# Fitting a nanobody to FliW

This site on Brevibacillus FliW, a flagellar assembly factor, mixes oily side chains with charged ones and exposed backbone. A binder has to cover the oily parts while giving polar groups partners to replace the water it displaces.

Target sequence: MTQSQAIQSMELSFPDGVPGFPQLSRFQMTQEEAGQPFFSLKSLEDEQVGFWMIDPFPFFPQYEFTLAEAVKKQLQIEEGTPLSVRTVITVRNEGDVTVNLKAPIIINEEKALAKQVILNDENYGIRQPLFQRPKAASE

Starting nanobody: EVQLVESGGGLVQTGDSLRLSCAASGSISDAESVAWFRQAPGKQRELVARVQDKVALIYADFAKVRFTISRDTAKQTVYLQMSSLRPEDTAVYYCAVRLDGRRYWGQGTQVTVSS

Backbone model:
Amino acid sequence: MTQSQAIQSMELSFPDGVPGFPQLSRFQMTQEEAGQPFFSLKSLEDEQVGFWMIDPFPFFPQYEFTLAEAVKKQLQIEEGTPLSVRTVITVRNEGDVTVNLKAPIIINEEKALAKQVILNDENYGIRQPLFQRPKAASE
Amino acid sequence: EVQLVESGGGLVQTGDSLRLSCAASGSISDAESVAWFRQAPGKQRELVARVQDKVALIYADFAKVRFTISRDTAKQTVYLQMSSLRPEDTAVYYCAVRLDGRRYWGQGTQVTVSS
Repeated sequence: MTQSQAIQSMELSFPDGVPGFPQLSRFQMTQEEAGQPFFSLKSLEDEQVGFWMIDPFPFFPQYEFTLAEAVKKQLQIEEGTPLSVRTVITVRNEGDVTVNLKAPIIINEEKALAKQVILNDENYGIRQPLFQRPKAASE
Repeated sequence: EVQLVESGGGLVQTGDSLRLSCAASGSISDAESVAWFRQAPGKQRELVARVQDKVALIYADFAKVRFTISRDTAKQTVYLQMSSLRPEDTAVYYCAVRLDGRRYWGQGTQVTVSS
């Protein structure tokens, strides 16, 4: 493994699909700009289905959750398995971006397996602001 | 209650490697997670890597290629192997453990990477 192989795009299998699209199991994840925590996830089976994602950890340092045993089995997680975490974002306008912290996408990159997991933790919402919103100066 | 002491930081040059160690004063074998965080001047503390549930290694994206978290359960020690260091990796690195629902922090070790 070398640093010169920063993954720009990779195919991921979602064996159970994603919530809302259980039939779509093949997606392509792309890092949109090298070294930046922004990604797209596009279905290879339905061109109209795609999501924007981030690496949440630079923005939410305390973001932490346990993984259910069923998830670990589905993603073939063994001792020492490296995982990546991505969270879906919604862009409504410049500066109005929210993050779905309730449903992280857990990725075993070595196996190219992924699952969007819905957390039971009430502290994480589906519309968490990514940036501090500007004060309503236009009003 | 556990105390955590980090070591292994220092001044290095771009491209160097470092291994950070975190020694725990008591057993962390049953910890829900053990992790490394870092904090650069003027920035929030951010996750580098975490061992979740003793088995899964969760990395922030910037770390997933260049850094490796590991642990030695016999020594109650957590490691962070850092390679291909860059000036933007300059930060205080903190060890963290979640045990019985509480998070414990070390005092941190400074890593400075010169260009």

All structures here are computed, so read every effect on binding as a prediction rather than a measurement. Residues are numbered sequentially along each chain, without an antibody numbering scheme. Every mutation is in the nanobody, and each mutant is built on and compared with the working design, the best so far.

## 1. Positions 52 and 54

Q: In CDR2, Gln52 grazes target Glu64, Phe65 and Thr66, while Lys54 brushes target Glu79. What follows from glutamine 52 to leucine with lysine 54 to glycine?

A: The modelled interaction gets stronger, and both mutations stay. Leu52 packs against target Phe65 and Leu67, while Gly54 makes no steady contact. Binder Arg50 stops packing on target Glu64, and binder Asp61 loses its hold on target Asp55, leaving like charges close. The new hydrophobic contact plausibly outweighs these losses, though neither mutation is tested alone.

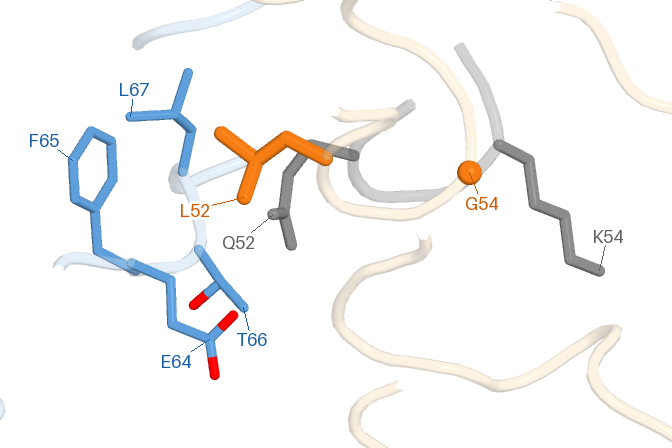
Glutamine 52 to leucine and lysine 54 to glycine, with old side chains gray, new ones orange and target Glu64, Phe65, Thr66 and Leu67 blue. These views use one predicted model apiece and draw its polar contacts as dashes; the text follows the consensus of the predictions, so the two can differ.

## 2. Positions 34 and 102

Q: Neither Val34 in CDR1 nor Arg102 in CDR3 steadily touches FliW. How do valine 34 to leucine and arginine 102 to lysine fare?

A: This mutant is a better predicted binder and becomes the working design. Neither new residue makes steady contact either, so the interface does not explain the gain.

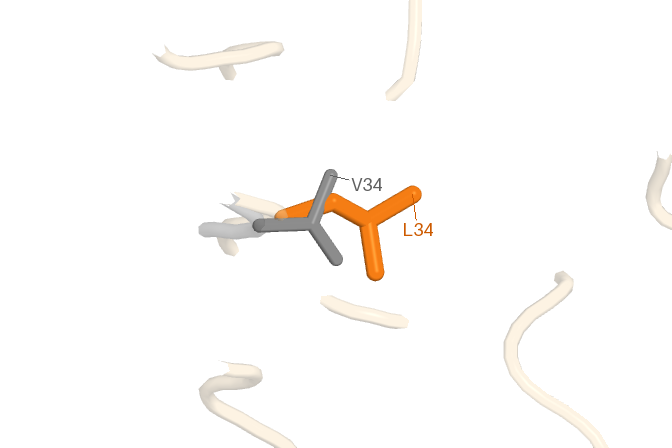
Valine 34 to leucine, with no target residue near enough to draw.

## 3. Position 55

Q: Val55 in CDR2 rests against target Glu79 and shares a backbone hydrogen bond with target Gly80. What does valine 55 to histidine do?

A: Predicted binding weakens sharply, so valine stays. The model cannot place this mutant reliably. The larger, polar ring may fit poorly where the two backbones meet.

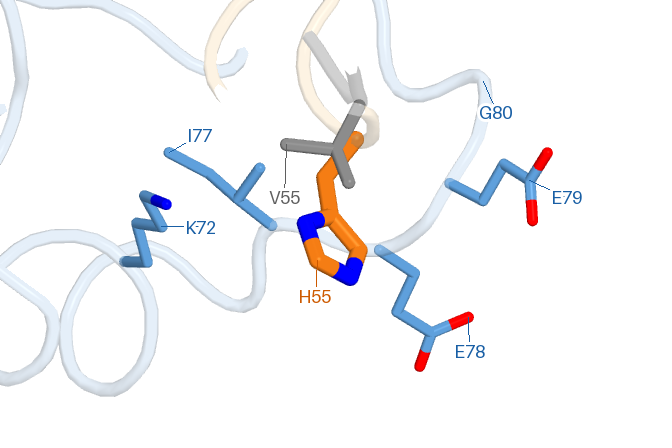
Valine 55 to histidine, beside target Lys72 and Ile77 through Gly80.

## 4. Position 56

Q: Ala56 in CDR2 packs against target Leu83. What happens with alanine 56 to glycine?

A: The modelled interaction strengthens, and glycine is kept. Gly56 only skims target Ile77, Thr81 and Leu83, but binder Val55 now reaches target Ile77 and Glu78. Binder Arg98 gains packing on target Glu64, while binder Lys64 loses a hydrogen bond to target Ser84. Removing the methyl group probably lets the loop settle closer.

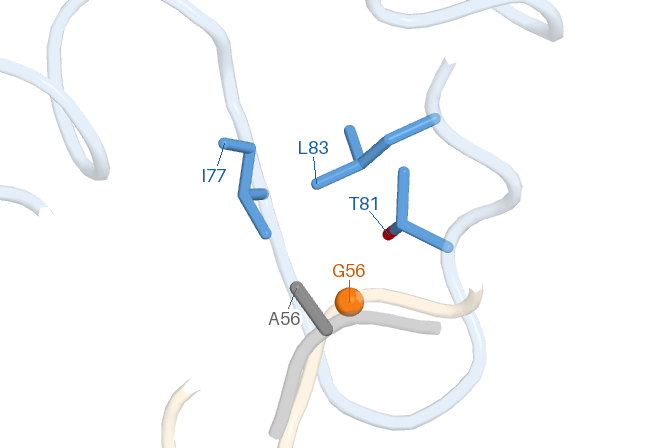
Alanine 56 to glycine, near target Ile77, Thr81 and Leu83.

## 5. Positions 52 and 103

Q: Leu52 covers target Phe65 and Leu67. Arg103 in CDR3 packs against and hydrogen-bonds to target Gln62, and forms a salt bridge with target Glu64. What about leucine 52 to glutamine with arginine 103 to tyrosine?

A: The mutant is a far poorer predicted binder and is dropped. No dependable pose emerges. Giving up a hydrophobic contact and a charge pair together is the likely cause, but their shares are unknown.

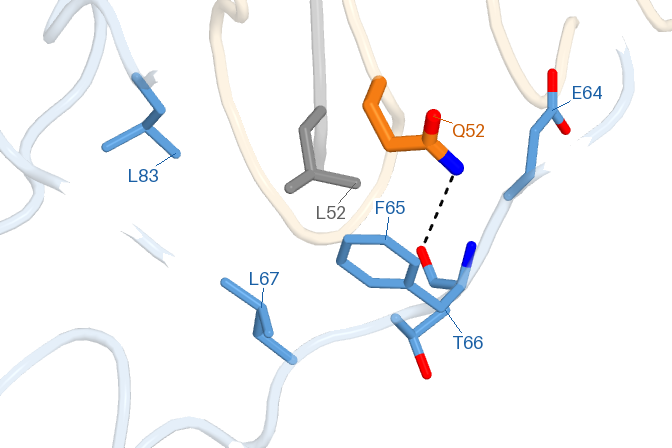
Leucine 52 to glutamine, near target Glu64 through Leu67 and Leu83.

## 6. Positions 52 and 56

Q: Leu52 sits on target Phe65 and Leu67, and Gly56 skims target Ile77, Thr81 and Leu83. How does leucine 52 to valine combine with glycine 56 to leucine?

A: The modelled interaction becomes much weaker, and neither mutation is kept. The binding position is uncertain. Valine may reach too little and leucine may crowd the loop; this pair cannot separate the two effects.

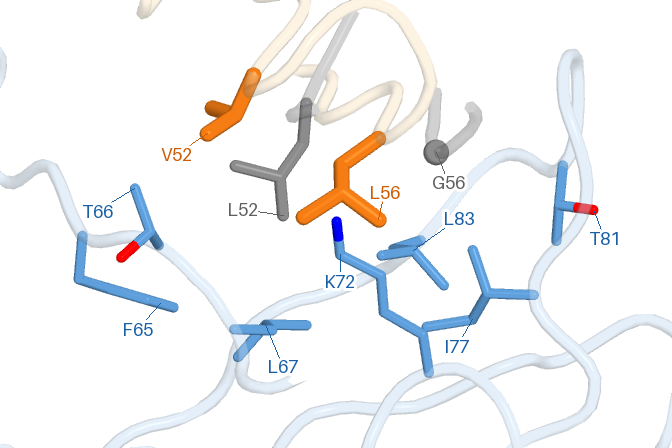
Leucine 52 to valine and glycine 56 to leucine, near target Phe65, Leu67, Ile77 and Leu83.

## 7. Positions 98 and 103

Q: In CDR3, Arg98 and Arg103 both form salt bridges with target Glu64, and Arg103 also hydrogen-bonds to target Gln62. What comes of arginine 98 to tyrosine with arginine 103 to phenylalanine?

A: Predicted binding weakens, so both arginines remain. The two rings pack against target Glu64, Phe103 also touches target Gln62, and binder Asp53 gains packing on target Lys72. Packing apparently cannot replace the lost salt bridges and hydrogen bonds.

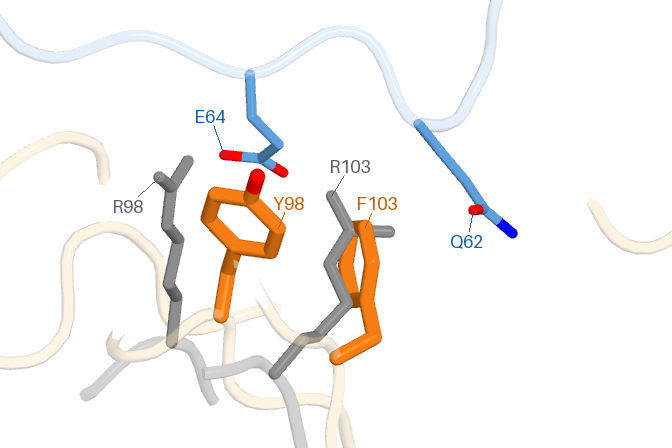
Arginine 98 to tyrosine and arginine 103 to phenylalanine, beside target Gln62 and Glu64.

## 8. Position 56

Q: Gly56 lies lightly against target Ile77, Thr81 and Leu83. What is the effect of glycine 56 to serine?

A: A much poorer predicted binder results, and glycine stays. The model finds no convincing placement. Since even alanine ranks below glycine, space is probably tight, and serine also brings a hydroxyl into oily surroundings.

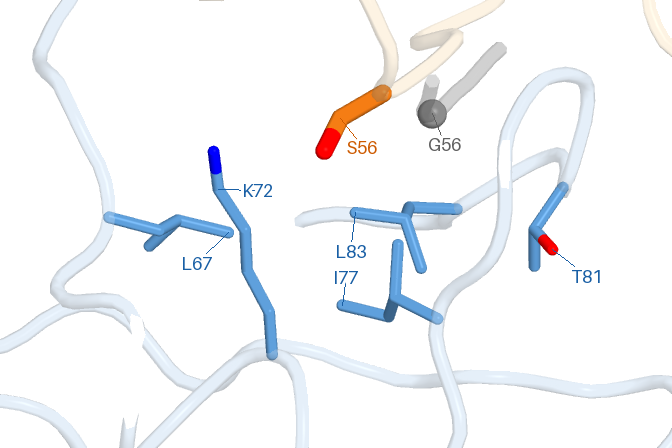
Glycine 56 to serine, near target Leu67, Lys72, Ile77, Thr81 and Leu83.

## 9. Positions 50 and 53

Q: In CDR2, Arg50 forms a salt bridge with target Glu64. Asp53 pairs with target Lys72, touches target Thr66 and hydrogen-bonds to the backbone of target Leu67. How do arginine 50 to lysine and aspartate 53 to serine compare?

A: The modelled interaction gets stronger, and both mutations join the working design. Lys50 keeps the salt bridge and adds a hydrogen bond to the backbone of target Tyr63. Ser53 keeps the Leu67 bond and hydrogen-bonds to Lys72 through its own backbone.

Binder Val55 gains packing on target Lys72, binder Ile58 reaches target Val85, and framework Arg71 pairs with target Glu79. Binder Arg98 loses its salt bridge. The slimmer residues may allow a closer fit, though the credit cannot be divided.

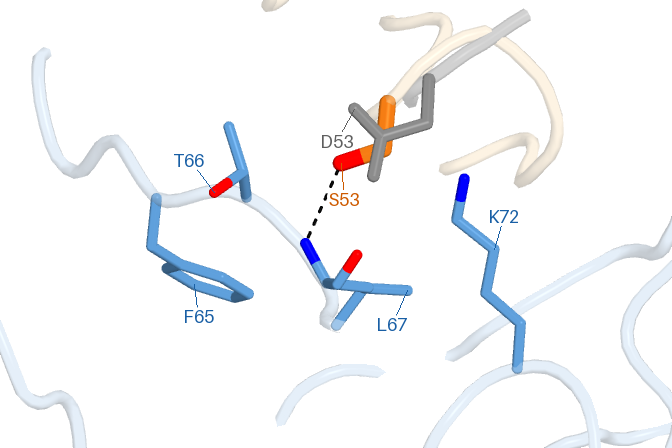
Aspartate 53 to serine, beside target Phe65, Thr66, Leu67 and Lys72.

## 10. Positions 52 and 103

Q: Leu52 contacts target Phe65 and Leu67, while Arg103 bonds to the backbone of target Gln62 and pairs with target Glu64. What follows from leucine 52 to phenylalanine with arginine 103 to lysine?

A: Predicted binding becomes far weaker, and the pair is rejected. Phe52 keeps both contacts and adds target Leu83. Lys103 hydrogen-bonds to Gln62 but lacks the salt bridge. Binder Ser53 and Ile58 gain packing on target Leu67 and Leu83 respectively, while binder Val55 loses target Ile77 and Ile58 loses target Val85. The ring may displace the loop, the missing charge pair may matter, or both.

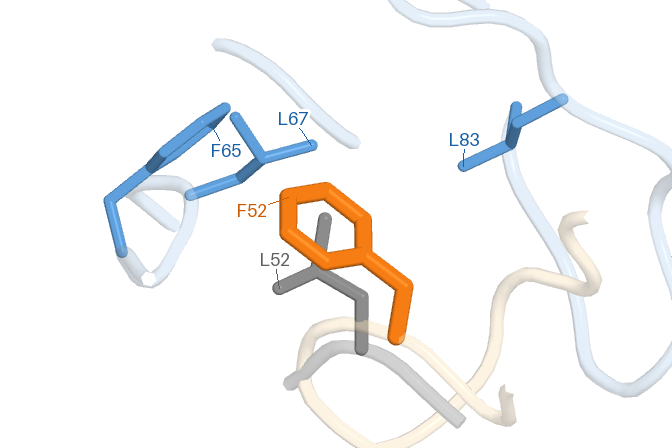
Leucine 52 to phenylalanine, against target Phe65, Leu67 and Leu83.

## 11. Position 57

Q: Leu57 in CDR2 packs on target Gly80 and pairs its backbone with target Thr81 and Leu83. What does leucine 57 to tyrosine change?

A: This is a poorer predicted binder, so leucine remains. Tyr57 makes the same contacts, and binder Ile58 gains packing on target Leu83. These contacts do not account for the decline.

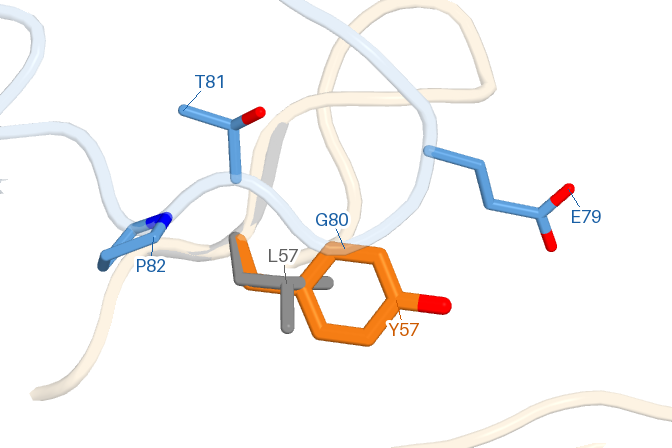
Leucine 57 to tyrosine, alongside target Glu79 through Pro82.

## 12. Positions 32 and 50

Q: Glu32 in CDR1 touches target Thr66, and Lys50 engages target Glu64 and the backbone of target Tyr63. What happens with glutamate 32 to tyrosine and lysine 50 to tyrosine?

A: The modelled interaction weakens greatly, and both mutations are discarded. No reliable complex is predicted. Replacing the charge at 50 with a bulky ring is a plausible cause, although Tyr32 may contribute.

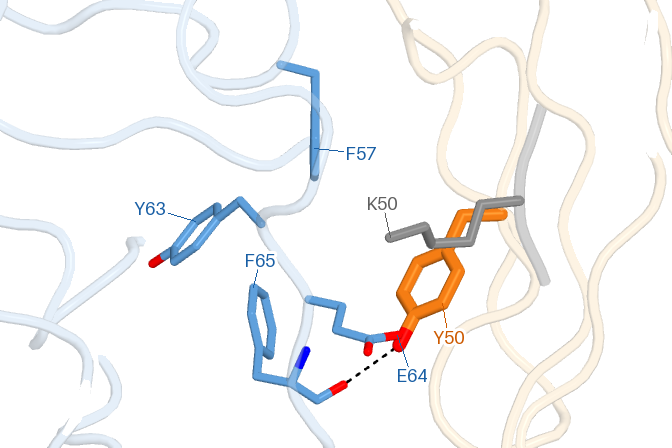
Lysine 50 to tyrosine, near target Phe57, Tyr63, Glu64 and Phe65.

## 13. Position 56

Q: Gly56 makes only glancing contact with target Ile77, Thr81 and Leu83. How does glycine 56 to tryptophan fare?

A: The mutant is a far poorer predicted binder and is set aside. Its pose is unresolved. The indole ring probably has no room, however well it suits oily neighbors chemically.

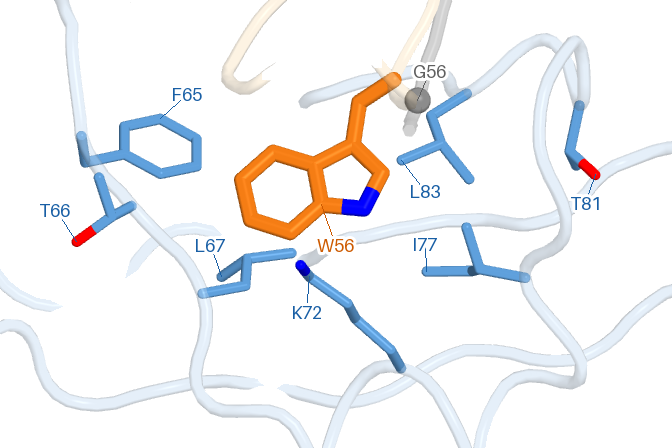
Glycine 56 to tryptophan, amid target Phe65, Leu67, Lys72, Ile77, Thr81 and Leu83.

## 14. Positions 33 and 54

Q: Ser33 in CDR1 hydrogen-bonds to target Glu64, and Gly54 brushes target Glu79. What about serine 33 to alanine with glycine 54 to alanine?

A: The modelled interaction gets weaker, leaving the working design unchanged. Both alanines only graze those partners. Binder Arg98 regains its salt bridge with Glu64, but binder Arg71 loses its own with Glu79. The missing hydroxyl, a stiffer loop or both could be responsible.

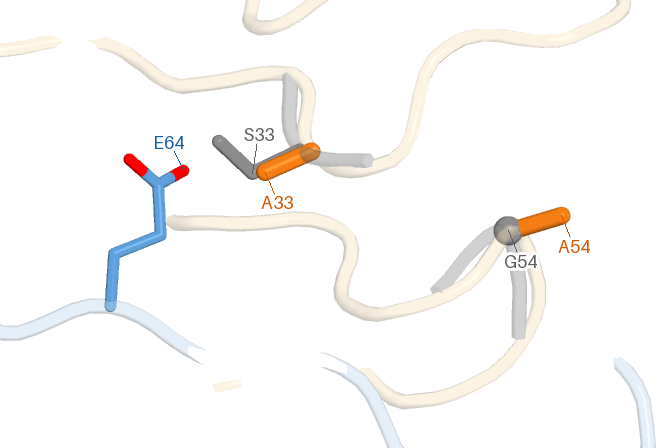
Serine 33 to alanine and glycine 54 to alanine, with target Glu64.

## 15. Position 52

Q: Leu52 packs against target Phe65 and Leu67. What does leucine 52 to valine do alone?

A: Predicted binding falls steeply, and leucine is retained. The model cannot settle on a pose. Valine is also hydrophobic, so its shorter reach or its branching next to the backbone is the likely problem. This mutation could have contributed to the result in mutant 6.

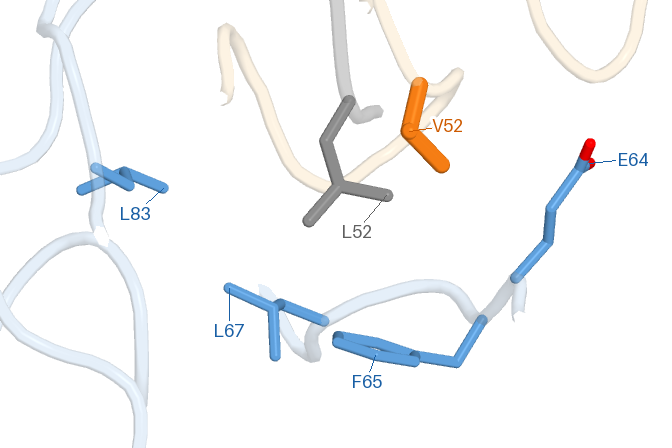
Leucine 52 to valine, near target Glu64, Phe65, Leu67 and Leu83.

## 16. Positions 56 and 58

Q: In CDR2, Gly56 skims target Ile77, Thr81 and Leu83, while Ile58 packs on target Phe57 and Val85. What comes of glycine 56 to isoleucine with isoleucine 58 to glutamate?

A: A far weaker modelled interaction rules the pair out. There is no trustworthy pose. Crowding at 56 or a charge against an oily patch at 58 could each explain it.

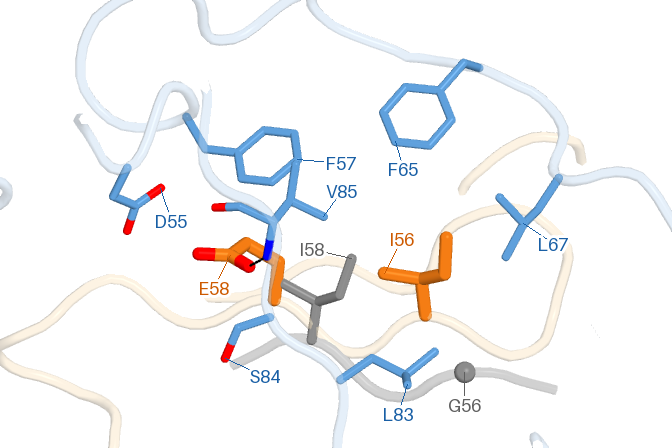
Glycine 56 to isoleucine and isoleucine 58 to glutamate, near target Asp55, Phe57, Leu83 and Val85.

## 17. Positions 52 and 53

Q: Leu52 covers target Phe65 and Leu67, and Ser53 hydrogen-bonds with target Leu67 and Lys72. How do leucine 52 to lysine and serine 53 to asparagine fare?

A: This mutant is a much poorer predicted binder and is not kept. Its placement is uncertain. Lysine would bring a charge onto a hydrophobic surface, probably a costly move, though asparagine may also disturb the fit.

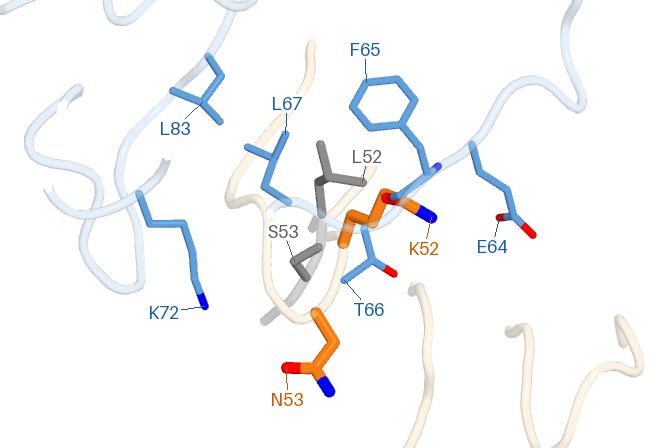
Leucine 52 to lysine and serine 53 to asparagine, near target Glu64 through Leu67, Lys72 and Leu83.

## The resulting design

Mutant 9 is the best overall, a far better predicted binder than the start, with a confidently modelled interface. It carries Leu34, Lys50, Leu52, Ser53, Gly54, Gly56 and Lys102.

Final nanobody: EVQLVESGGGLVQTGDSLRLSCAASGSISDAESLAWFRQAPGKQRELVAKVLSGVGLIYADFAKVRFTISRDTAKQTVYLQMSSLRPEDTAVYYCAVRLDGKRYWGQGTQVTVSS

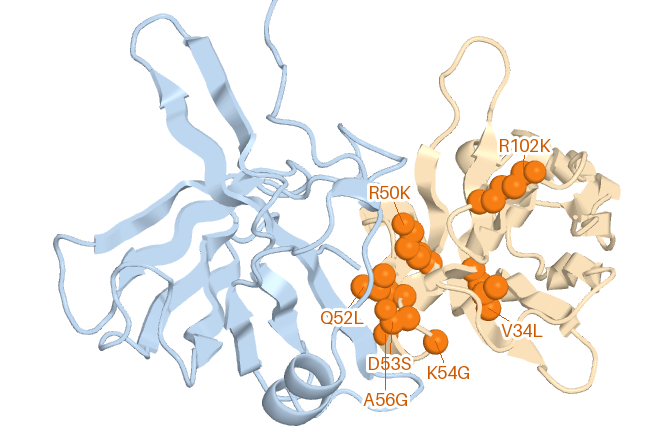
The final complex, with the target pale blue, the binder pale orange and side chains that differ from the start as orange spheres.

## What FliW wants from a binder

The predictions favor a close-fitting CDR2, with binder Val55 and Leu57 pairing their backbones with target Gly80, Thr81 and Leu83. They prefer glycine at binder position 56 and a medium-sized hydrophobic residue, leucine, at 52 to cover target Phe65 and Leu67. Binder Ile58 and Leu47 supply further oily contact with target Phe57.

Around target Glu64, the favored design places positive charges and hydrogen-bond donors: binder Lys50, Arg103 and Ser33, with Arg98 packed alongside. Small, polar binder Ser53 meets the backbone of target Leu67, while framework Arg71 and Lys64 pair with target Glu79 and Glu109 respectively.

Single mutations argue against adding a side chain at 56, valine at 52, histidine at 55 and tyrosine at 57. With less certainty, paired mutations argue against charges on the oily patches and aromatic rings in place of the basic residues around target Glu64.